Antibody Fv variants against a Bacillus GntR family regulatory protein

Target sequence: MTYFKAVIDDTHHITKPIDKLIYTILYAGISNDTNSLSPSVSEIAMKARCSERTVRRALRTLQTLNLIDIKPRFDDYGQSTNLYTLLPIPTHFINGVTNGNEDSKEDVA

Starting Fv: VH: QVQLVQSGAEVKKPGASVKVSCKASGYTSTYGDIHWVRQAPGQGLEWMGEIDPDNGLENYNEKFNTRVTMTRDTSTSTVYMELSSLRSEDTAVYYCVLEVDGGDDGGPVYWGQGTTVTVSS VL: DIQLTQSPSFLSASVGDRVTITCSASTSVEDLEWYQQKPGKAPKLLIYTASNLQSGVPSRFSGSGSGTEFTLTISSLQPEDFATYYCHQDIFIPETFGQGTKLEIK

The two are predicted to dock like this:
């Protein structure tokens, strides 16, 4: 999977090991064609062996880097976890791998 | 123990800018996000934005997007918030907030003492 | 933006009372926090992730709820609990606070 390899191989954009781990946890949880899943923050924290605050910071970093999208979910009970979608890897993550062109067009969503 | 010390009170005229500093003192082996939150007199709390001191990534409340800039100086453990084109409704107490990555208990949250900014003609 | 609406906006109660403050979110949120703010002071975190008690906070404080509806409960009100209470969400940008609930002790 090119998404996962690009994130693991990155040495420029993801500066914290825990952020890579949390991406890996999300990736490993994908079981469908939509590249999405809805774990609780508590489940992610338990798997990452870190605090929920660290999970939230990490998720925000991944979102800011356009690696994931985060959407609220709402059901009839008002209970839901967020929907996380793993996005296509932004071209600037792979520019040094492919051709070094920072201007390559890849939509961030 | 971590402590956030903010710069002193400011009085400004409309149209000016203000730059508030927030210095983390005490030893930490890990930084979290630094946020800025303001509170107008008699009003609630309003999130202005954040900066990650490790990777420099910034997020701003779009209400302030063109007027607020956050910067950091890692050598002095200081972050800055600059608000430009001041208006009377920007009169508020400005807080910096540090969320430290914690292993076991949700991580400590530290608040600076607040910086009063008064905008008056 | 996620709007958080607290109820009531003002509350008066006696020492020893059980007090409940509610927070309603405009969409489902997972990460609701509760803050206490006393006059002239910075806010203090009480509850994180809806129901977890922050270290050093008295056990008379508790949080519950999920989705769009959350509550903060003080099981036996003490004189030092007069303050303004805010709910806060911090997963969606911009982060937002409820309008506050001012609690007066009688």
């Amino acid at each position: 999977m090119t998404y996962f390899k690009a994130v693991i191989d990155d040495t420029h954009h993801i500066t914290k090991p825990i952020d890579k781990l949390i991406y890996t946890i999300l990736y490993a949880g994908i079981s469908n064609d939509t590249n999405s899943l809805s774990p609780s923050v508590s489940e992610i924290a338990m798997k990452a062996r870190c605090s929920e605050r660290t999970v939230r910071r990490a998720l925000r970093t991944l979102q800011t880097l356009n690696l994931i999208d985060i959407k609220p979910r709402f059901d009839d009970y008002g209970q839901s976890t967020n929907l996380y979608t793993l996005l296509p890897i932004p071209t600037h993550f792979i520019n040094g791998v492919t051709n070094g062109n920072e201007d390559s067009k890849e939509d961030v969503a | 123990q971590v402590q956030l010390v903010q710069s002193g009170a400011e009085v400004k005229k409309p149209g000016a800018s203000v730059k508030v500093s927030c210095k983390a003192s005490g030893y930490t082996s890990t930084y979290g996000d630094i946020h800025w939150v303001r509170q107008a007199p008699g009003q609630g709390l309003e999130w202005m934005g954040e900066i990650d001191p490790d990777n420099g990534l910034e997020n701003y409340n779009e209400k302030f997007n063109t007027r607020v800039t956050m910067t950091r100086d890692t050598s002095t453990s200081t972050v800055y918030m600059e608000l430009s084109s001041l208006r009377s409704e920007d009169t508020a107490v400005y807080y910096c907030v540090l969320e430290v990555d914690g292993g076991d208990d949700g991580g400590p949250v530290y608040w600076g003492q607040g910086t009063t900014v008064t905008v008056s003609s | 933006d996620i709007q958080l609406t607290q109820s009531p906006s003002f509350l008066s109660a006696s020492v020893g009372d059980r007090v409940t403050i509610t927070c309603s979110a405009s969409t489902s949120v997972e990460d609701l926090e509760w803050y206490q703010q006393k006059p002239g002071k910075a806010p203090k975190l009480l509850i994180y992730t809806a129901s977890n008690l922050q270290s050093g906070v008295p056990s008379r404080f508790s949080g519950s709820g999920s989705g769009t509806e959350f509550t903060l409960t003080i099981s036996s009100l003490q004189p030092e609990d007069f303050a303004t209470y805010y709910c806060h969400q911090d997963i969606f940008i911009p982060e937002t606070f409820g309008q506050g609930t001012k609690l007066e002790i009688k």

The site on this GntR family protein centred on the helical arginines R53, R56, R57 and R60, flanked by K16 and the nonpolar V41, L65, I70 and P72. Binder residues are marked heavy or light, and numbering is sequential along each chain. All structures and outcomes here were computed, and none was confirmed by experiment. The starting Fv was the current lead until a variant improved on it.

With heavy D33E + light S28K, predicted association deteriorated sharply. Heavy D33 had rested against target R57, while light S28 had touched target F74 and hydrogen-bonded to the R73 backbone. The variant could not be placed reliably, so neither longer side chain could be singled out.

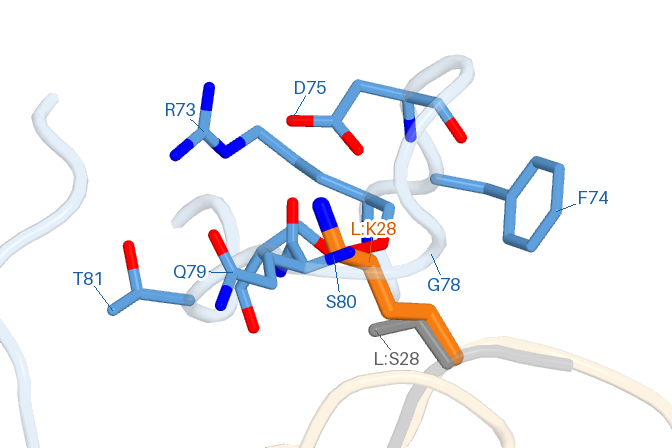
Light S28K, overlaid on the earlier pose near target R73 and F74, with the old side chain gray, the new one orange and target residues blue. Only one of the repeated predictions is pictured each time, with dashes for its possible hydrogen bonds; the discussion ignores those that don't recur across predictions.

By the model's reckoning, heavy N55K + light E33D bound far more weakly than the current lead. Heavy N55 had contacted target T15, and light E33 had formed a salt bridge with target R56. No dependable pose emerged. Lysine near target K16 and a shortened acid were both plausible liabilities.

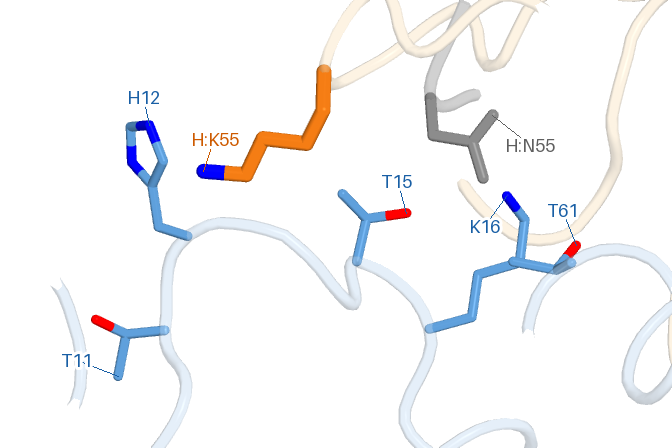
Heavy N55K beside target T15 and K16.

Heavy N59Y + light E30H greatly weakened the predicted interaction. The original residues had made hydrogen bonds, heavy N59 to target T64 and light E30 to the target V41 backbone. Rings may have suited those spots poorly, but their placement was uncertain.

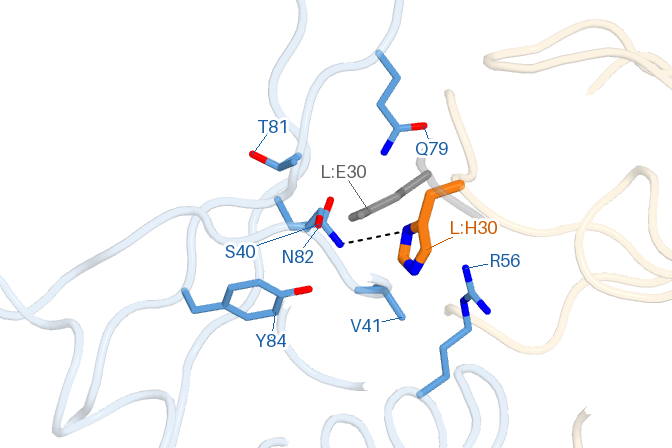
Light E30H with target S40, V41 and T81.

As a variant of the current lead, light E30L + light I93W was a far weaker predicted binder. Leucine could not supply light E30's hydrogen bond, and tryptophan added bulk where light I93 had met target R60. Without a trustworthy pose, either explanation remained a guess.

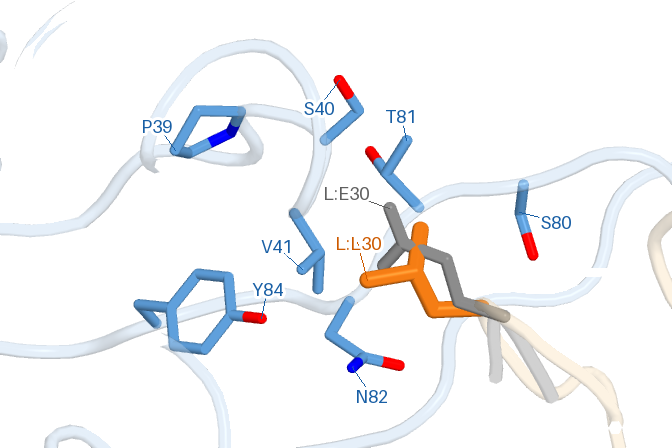
Light E30L, overlaid on the earlier pose near target S40, V41 and T81.

With heavy G107E + light E30D, modelled association seemed to hold, and the edits were not kept. Heavy E107 gained salt bridges to target R53 and R56, but approached the like-charged target E52. Light D30 traded contacts with target S40, V41 and T81 for a hydrogen bond to N82. Gains and losses may have cancelled.

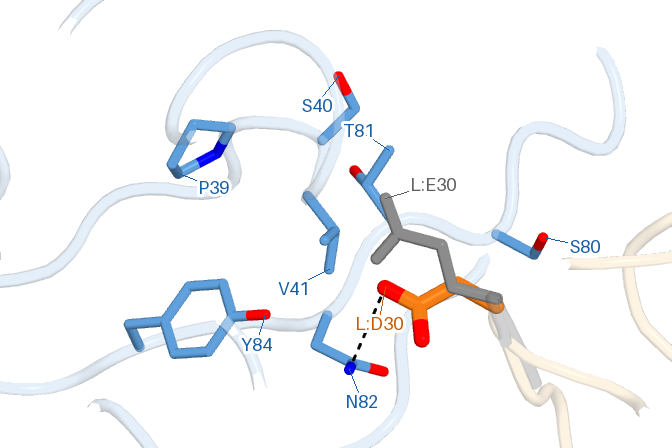
Light E30D with target V41, T81 and N82.

The model rated heavy D52Y + heavy G106A a much weaker binder. The edits removed the acid that had paired with target K16 and added a methyl to a glycine that had only grazed target S51 and R53. The resulting complex was too uncertain to interpret.

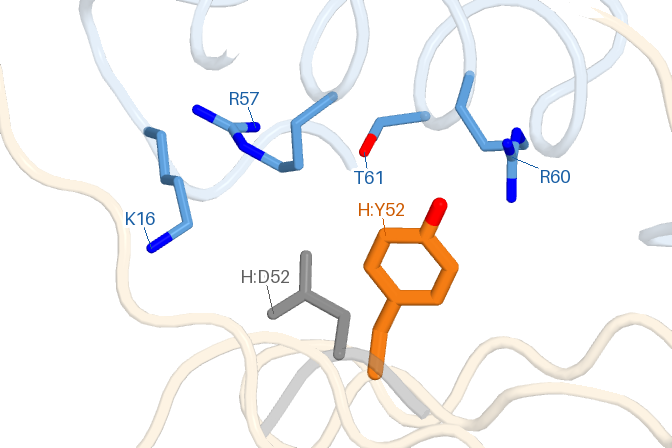
Heavy D52Y near target K16 and R57.

Heavy N59S + heavy D101Q severely weakened the computed interaction. Serine shortened the hydrogen-bond partner of target T64, and glutamine removed the charge that had paired with target R57. Either could have mattered, but no new contacts could be trusted.

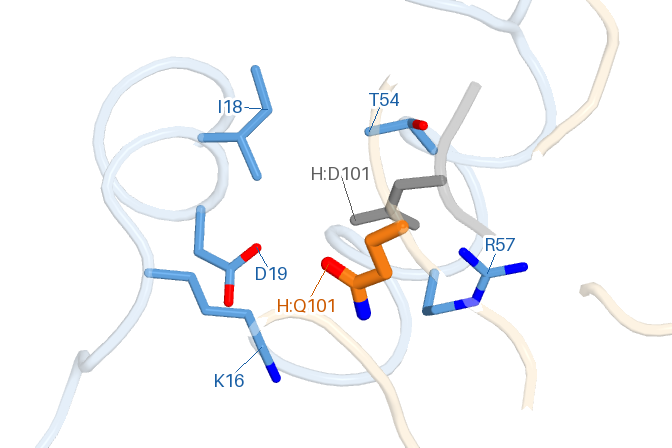
Heavy D101Q near target K16, T54 and R57.

Against the current lead, heavy D52E + heavy G107A was expected to bind far more weakly. The charge facing target K16 survived, yet no convincing pose did. That salt bridge may have needed aspartate's length, or the loop near target R53 may have accommodated alanine poorly.

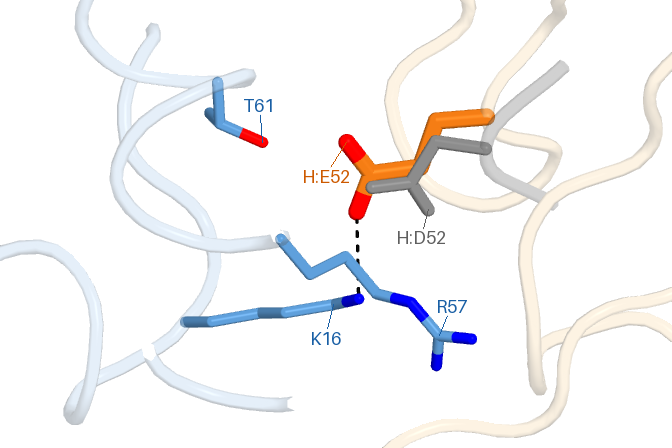
Heavy D52E with target K16, R57 and T61.

With heavy D101I + light I93L, predicted association fell steeply. Heavy D101 had lain against target T54 and paired with R57, and light I93 had leaned on target R60. Lost charge was a plausible cause, though the variant's position was unresolved.

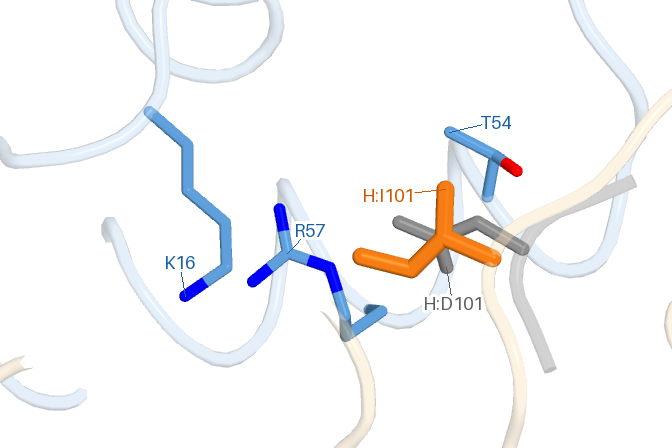
Heavy D101I beside target T54 and R57.

By the model's estimate, heavy D33K + light S28A was a far weaker binder. Lysine might have been repelled by target R57, and alanine lacked the hydroxyl that had reached the target R73 backbone. No reliable structure was available to check either idea.

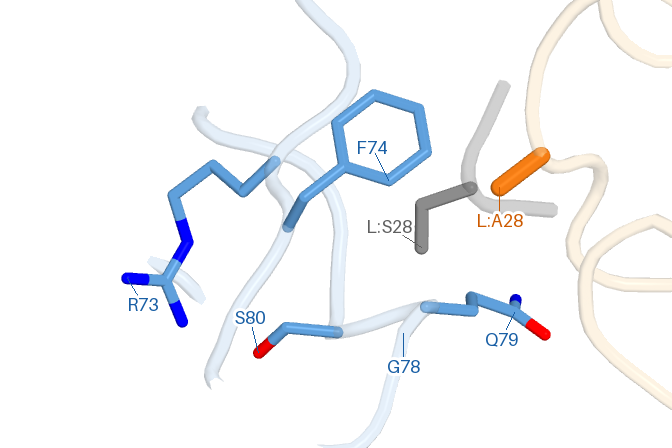
Light S28A near target R73 and F74.

Heavy G103D + light I91F strengthened the predicted interaction and became the current lead. Light I91 had contacted only target R56, whereas phenylalanine also reached target L59, I70 and N82, and its backbone hydrogen-bonded to R60. Heavy D103, like the glycine, merely brushed target R49, C50 and S51. The ring plausibly covered more nonpolar surface and the acid suited a basic site, but their effects were not separated.

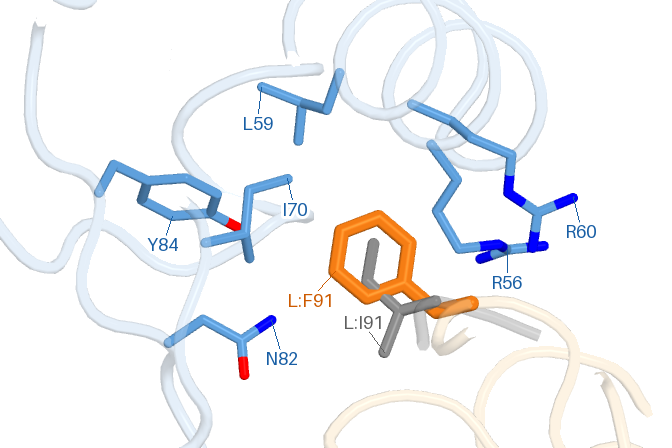
Light I91F among target R56, L59, I70 and N82.

Built on that lead, heavy G102T + light D31S was a stronger predicted binder and was carried forward. Heavy T102 kept the backbone hydrogen bonds to target S51 and T54 and added a side-chain bond to S51. Light S31 hydrogen-bonded to target R56, which the aspartate by then only touched. Small hydroxyl side chains apparently suited these polar spots, although light T49 lost its bond to target E52.

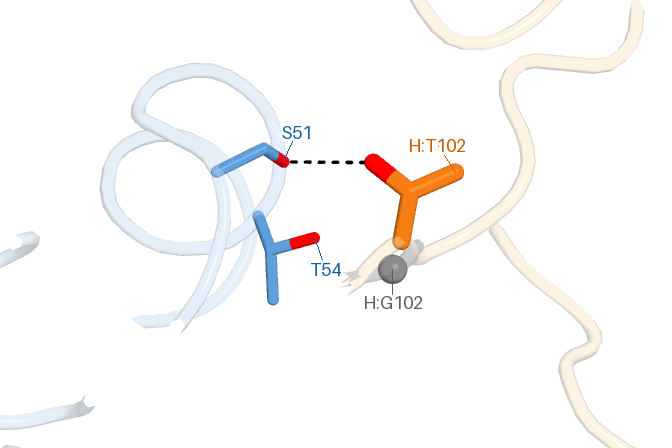
Heavy G102T with target S51 and T54.

With heavy D101I + heavy T102G, modelled association seemed to deteriorate. Isoleucine still lay against target T54 and R57 but could not form the salt bridge, and glycine gave up the side-chain bond to target S51. Packing alone apparently did not replace these polar contacts.

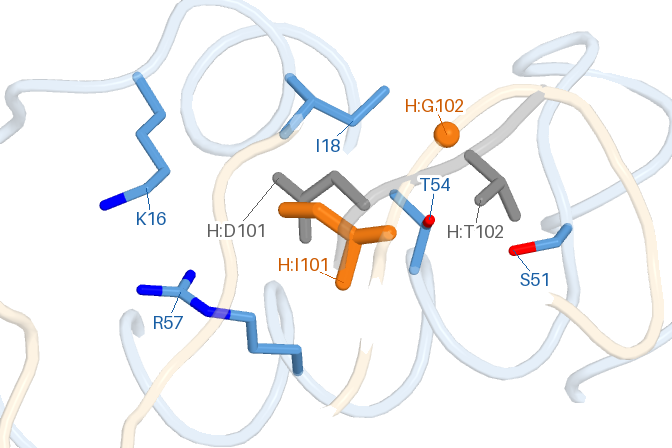
Heavy D101I + heavy T102G near target S51, T54 and R57.

The model judged heavy G56R + heavy L57G a far weaker binder than the current lead. Heavy R56, like the glycine before it, found no steady partner. Removing the leucine lost the contact with target L65, and heavy N55 came away from target T15. Lost packing and added positive charge may both have hurt.

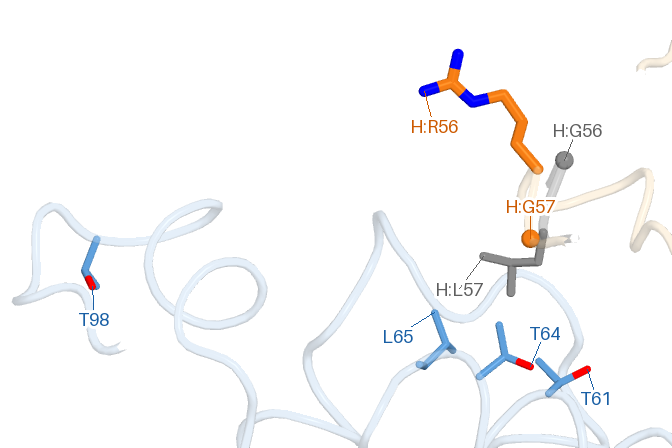
Heavy G56R + heavy L57G near target T64 and L65.

Heavy D33Y + light D90N strengthened the computed interaction and became the current lead. Heavy Y33 stayed against target R57 and added a hydrogen bond to K16. Light N90 lost the salt bridge to target R56 but gained a backbone hydrogen bond to it. Heavy D101 left target R57, heavy E50 paired with that arginine, and heavy E99 paired with target R53 and R56. Neighbouring acids thus seemed to cover for the two removed.

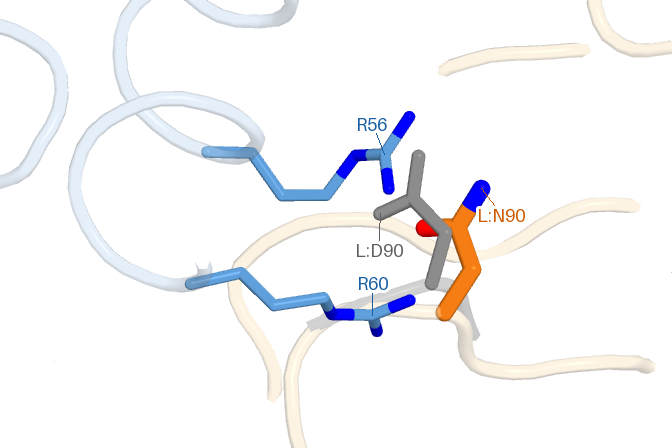
Light D90N with target R56 and R60.

As a variant of this lead, heavy D101I + heavy T102S was a weaker predicted binder. Heavy D101 had by now paired with target K16 and R53, while isoleucine offered only packing against target T54 and R57. The backbone bond at heavy 102 moved from target R53 to T54, and heavy Y33 lost its bond to target K16. This suggested a disturbed polar network.

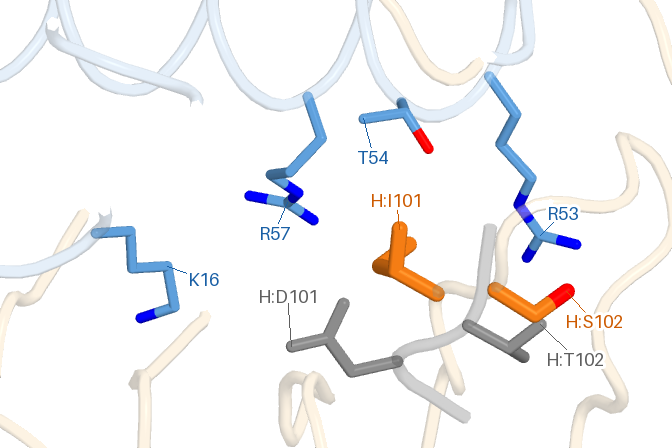
Heavy D101I + heavy T102S among target K16, R53, T54 and R57.

With heavy Y33H + light F91W, predicted association declined. Histidine stayed against target R57 but lost the hydrogen bond to K16. Tryptophan met the same target V41, R56 and L59 as phenylalanine, so its bulk found no new partner. Salt bridges from heavy E50 to target R57 and heavy E99 to target R53 also disappeared, which may have contributed.

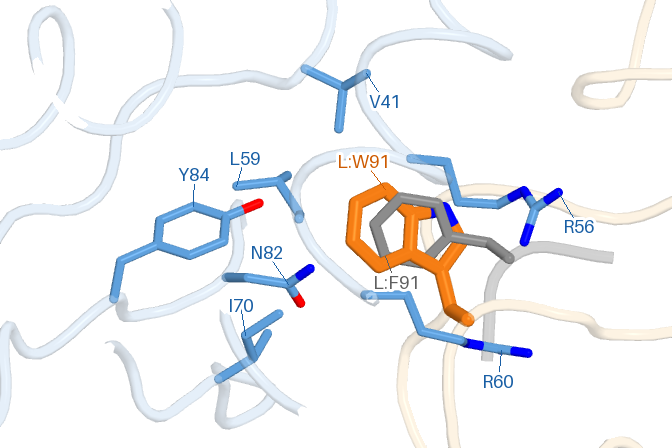
Light F91W among target V41, R56 and L59.

The best design overall carried heavy D33Y + G102T + G103D and light D31S + D90N + I91F. It was predicted to bind far better than the start, with a confidently modelled interface.

Final Fv: VH: QVQLVQSGAEVKKPGASVKVSCKASGYTSTYGYIHWVRQAPGQGLEWMGEIDPDNGLENYNEKFNTRVTMTRDTSTSTVYMELSSLRSEDTAVYYCVLEVDTDDDGGPVYWGQGTTVTVSS VL: DIQLTQSPSFLSASVGDRVTITCSASTSVESLEWYQQKPGKAPKLLIYTASNLQSGVPSRFSGSGSGTEFTLTISSLQPEDFATYYCHQNFFIPETFGQGTKLEIK

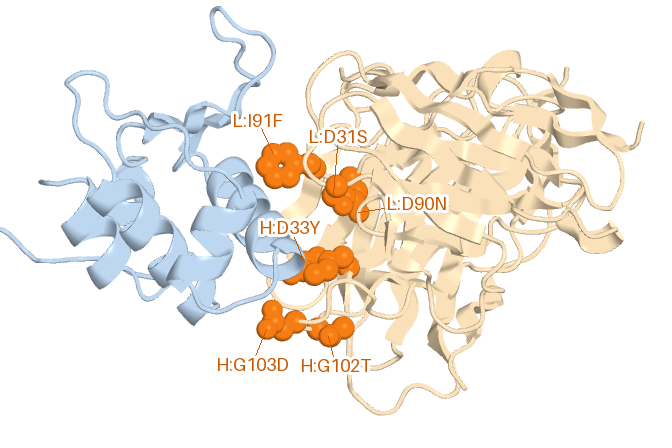
The final complex, with the target pale blue, the binder pale orange and side chains that differ from the start as orange spheres.

The predictions favored acids facing the target's basic patch: heavy E50, D52, E99 and D101 and light E95 together engaged target K16, R53, R56, R57 and R60. Around them, they favored nonpolar packing from light F91 on target V41 and L59, light F92 on target P72, light I93 on target R60, and heavy L57 on target L65. They also favored neutral hydrogen-bonding residues at heavy Y33 and T102 and light S31 and N90, plus heavy D103, which ended up bonded to target S51 and T54. Because edits came in pairs, each preference remained an inference. On that evidence, the things to avoid were added lysine or arginine, loss of the acid at heavy 101 or light 30, replacement of heavy D52, and removal of the heavy L57 side chain.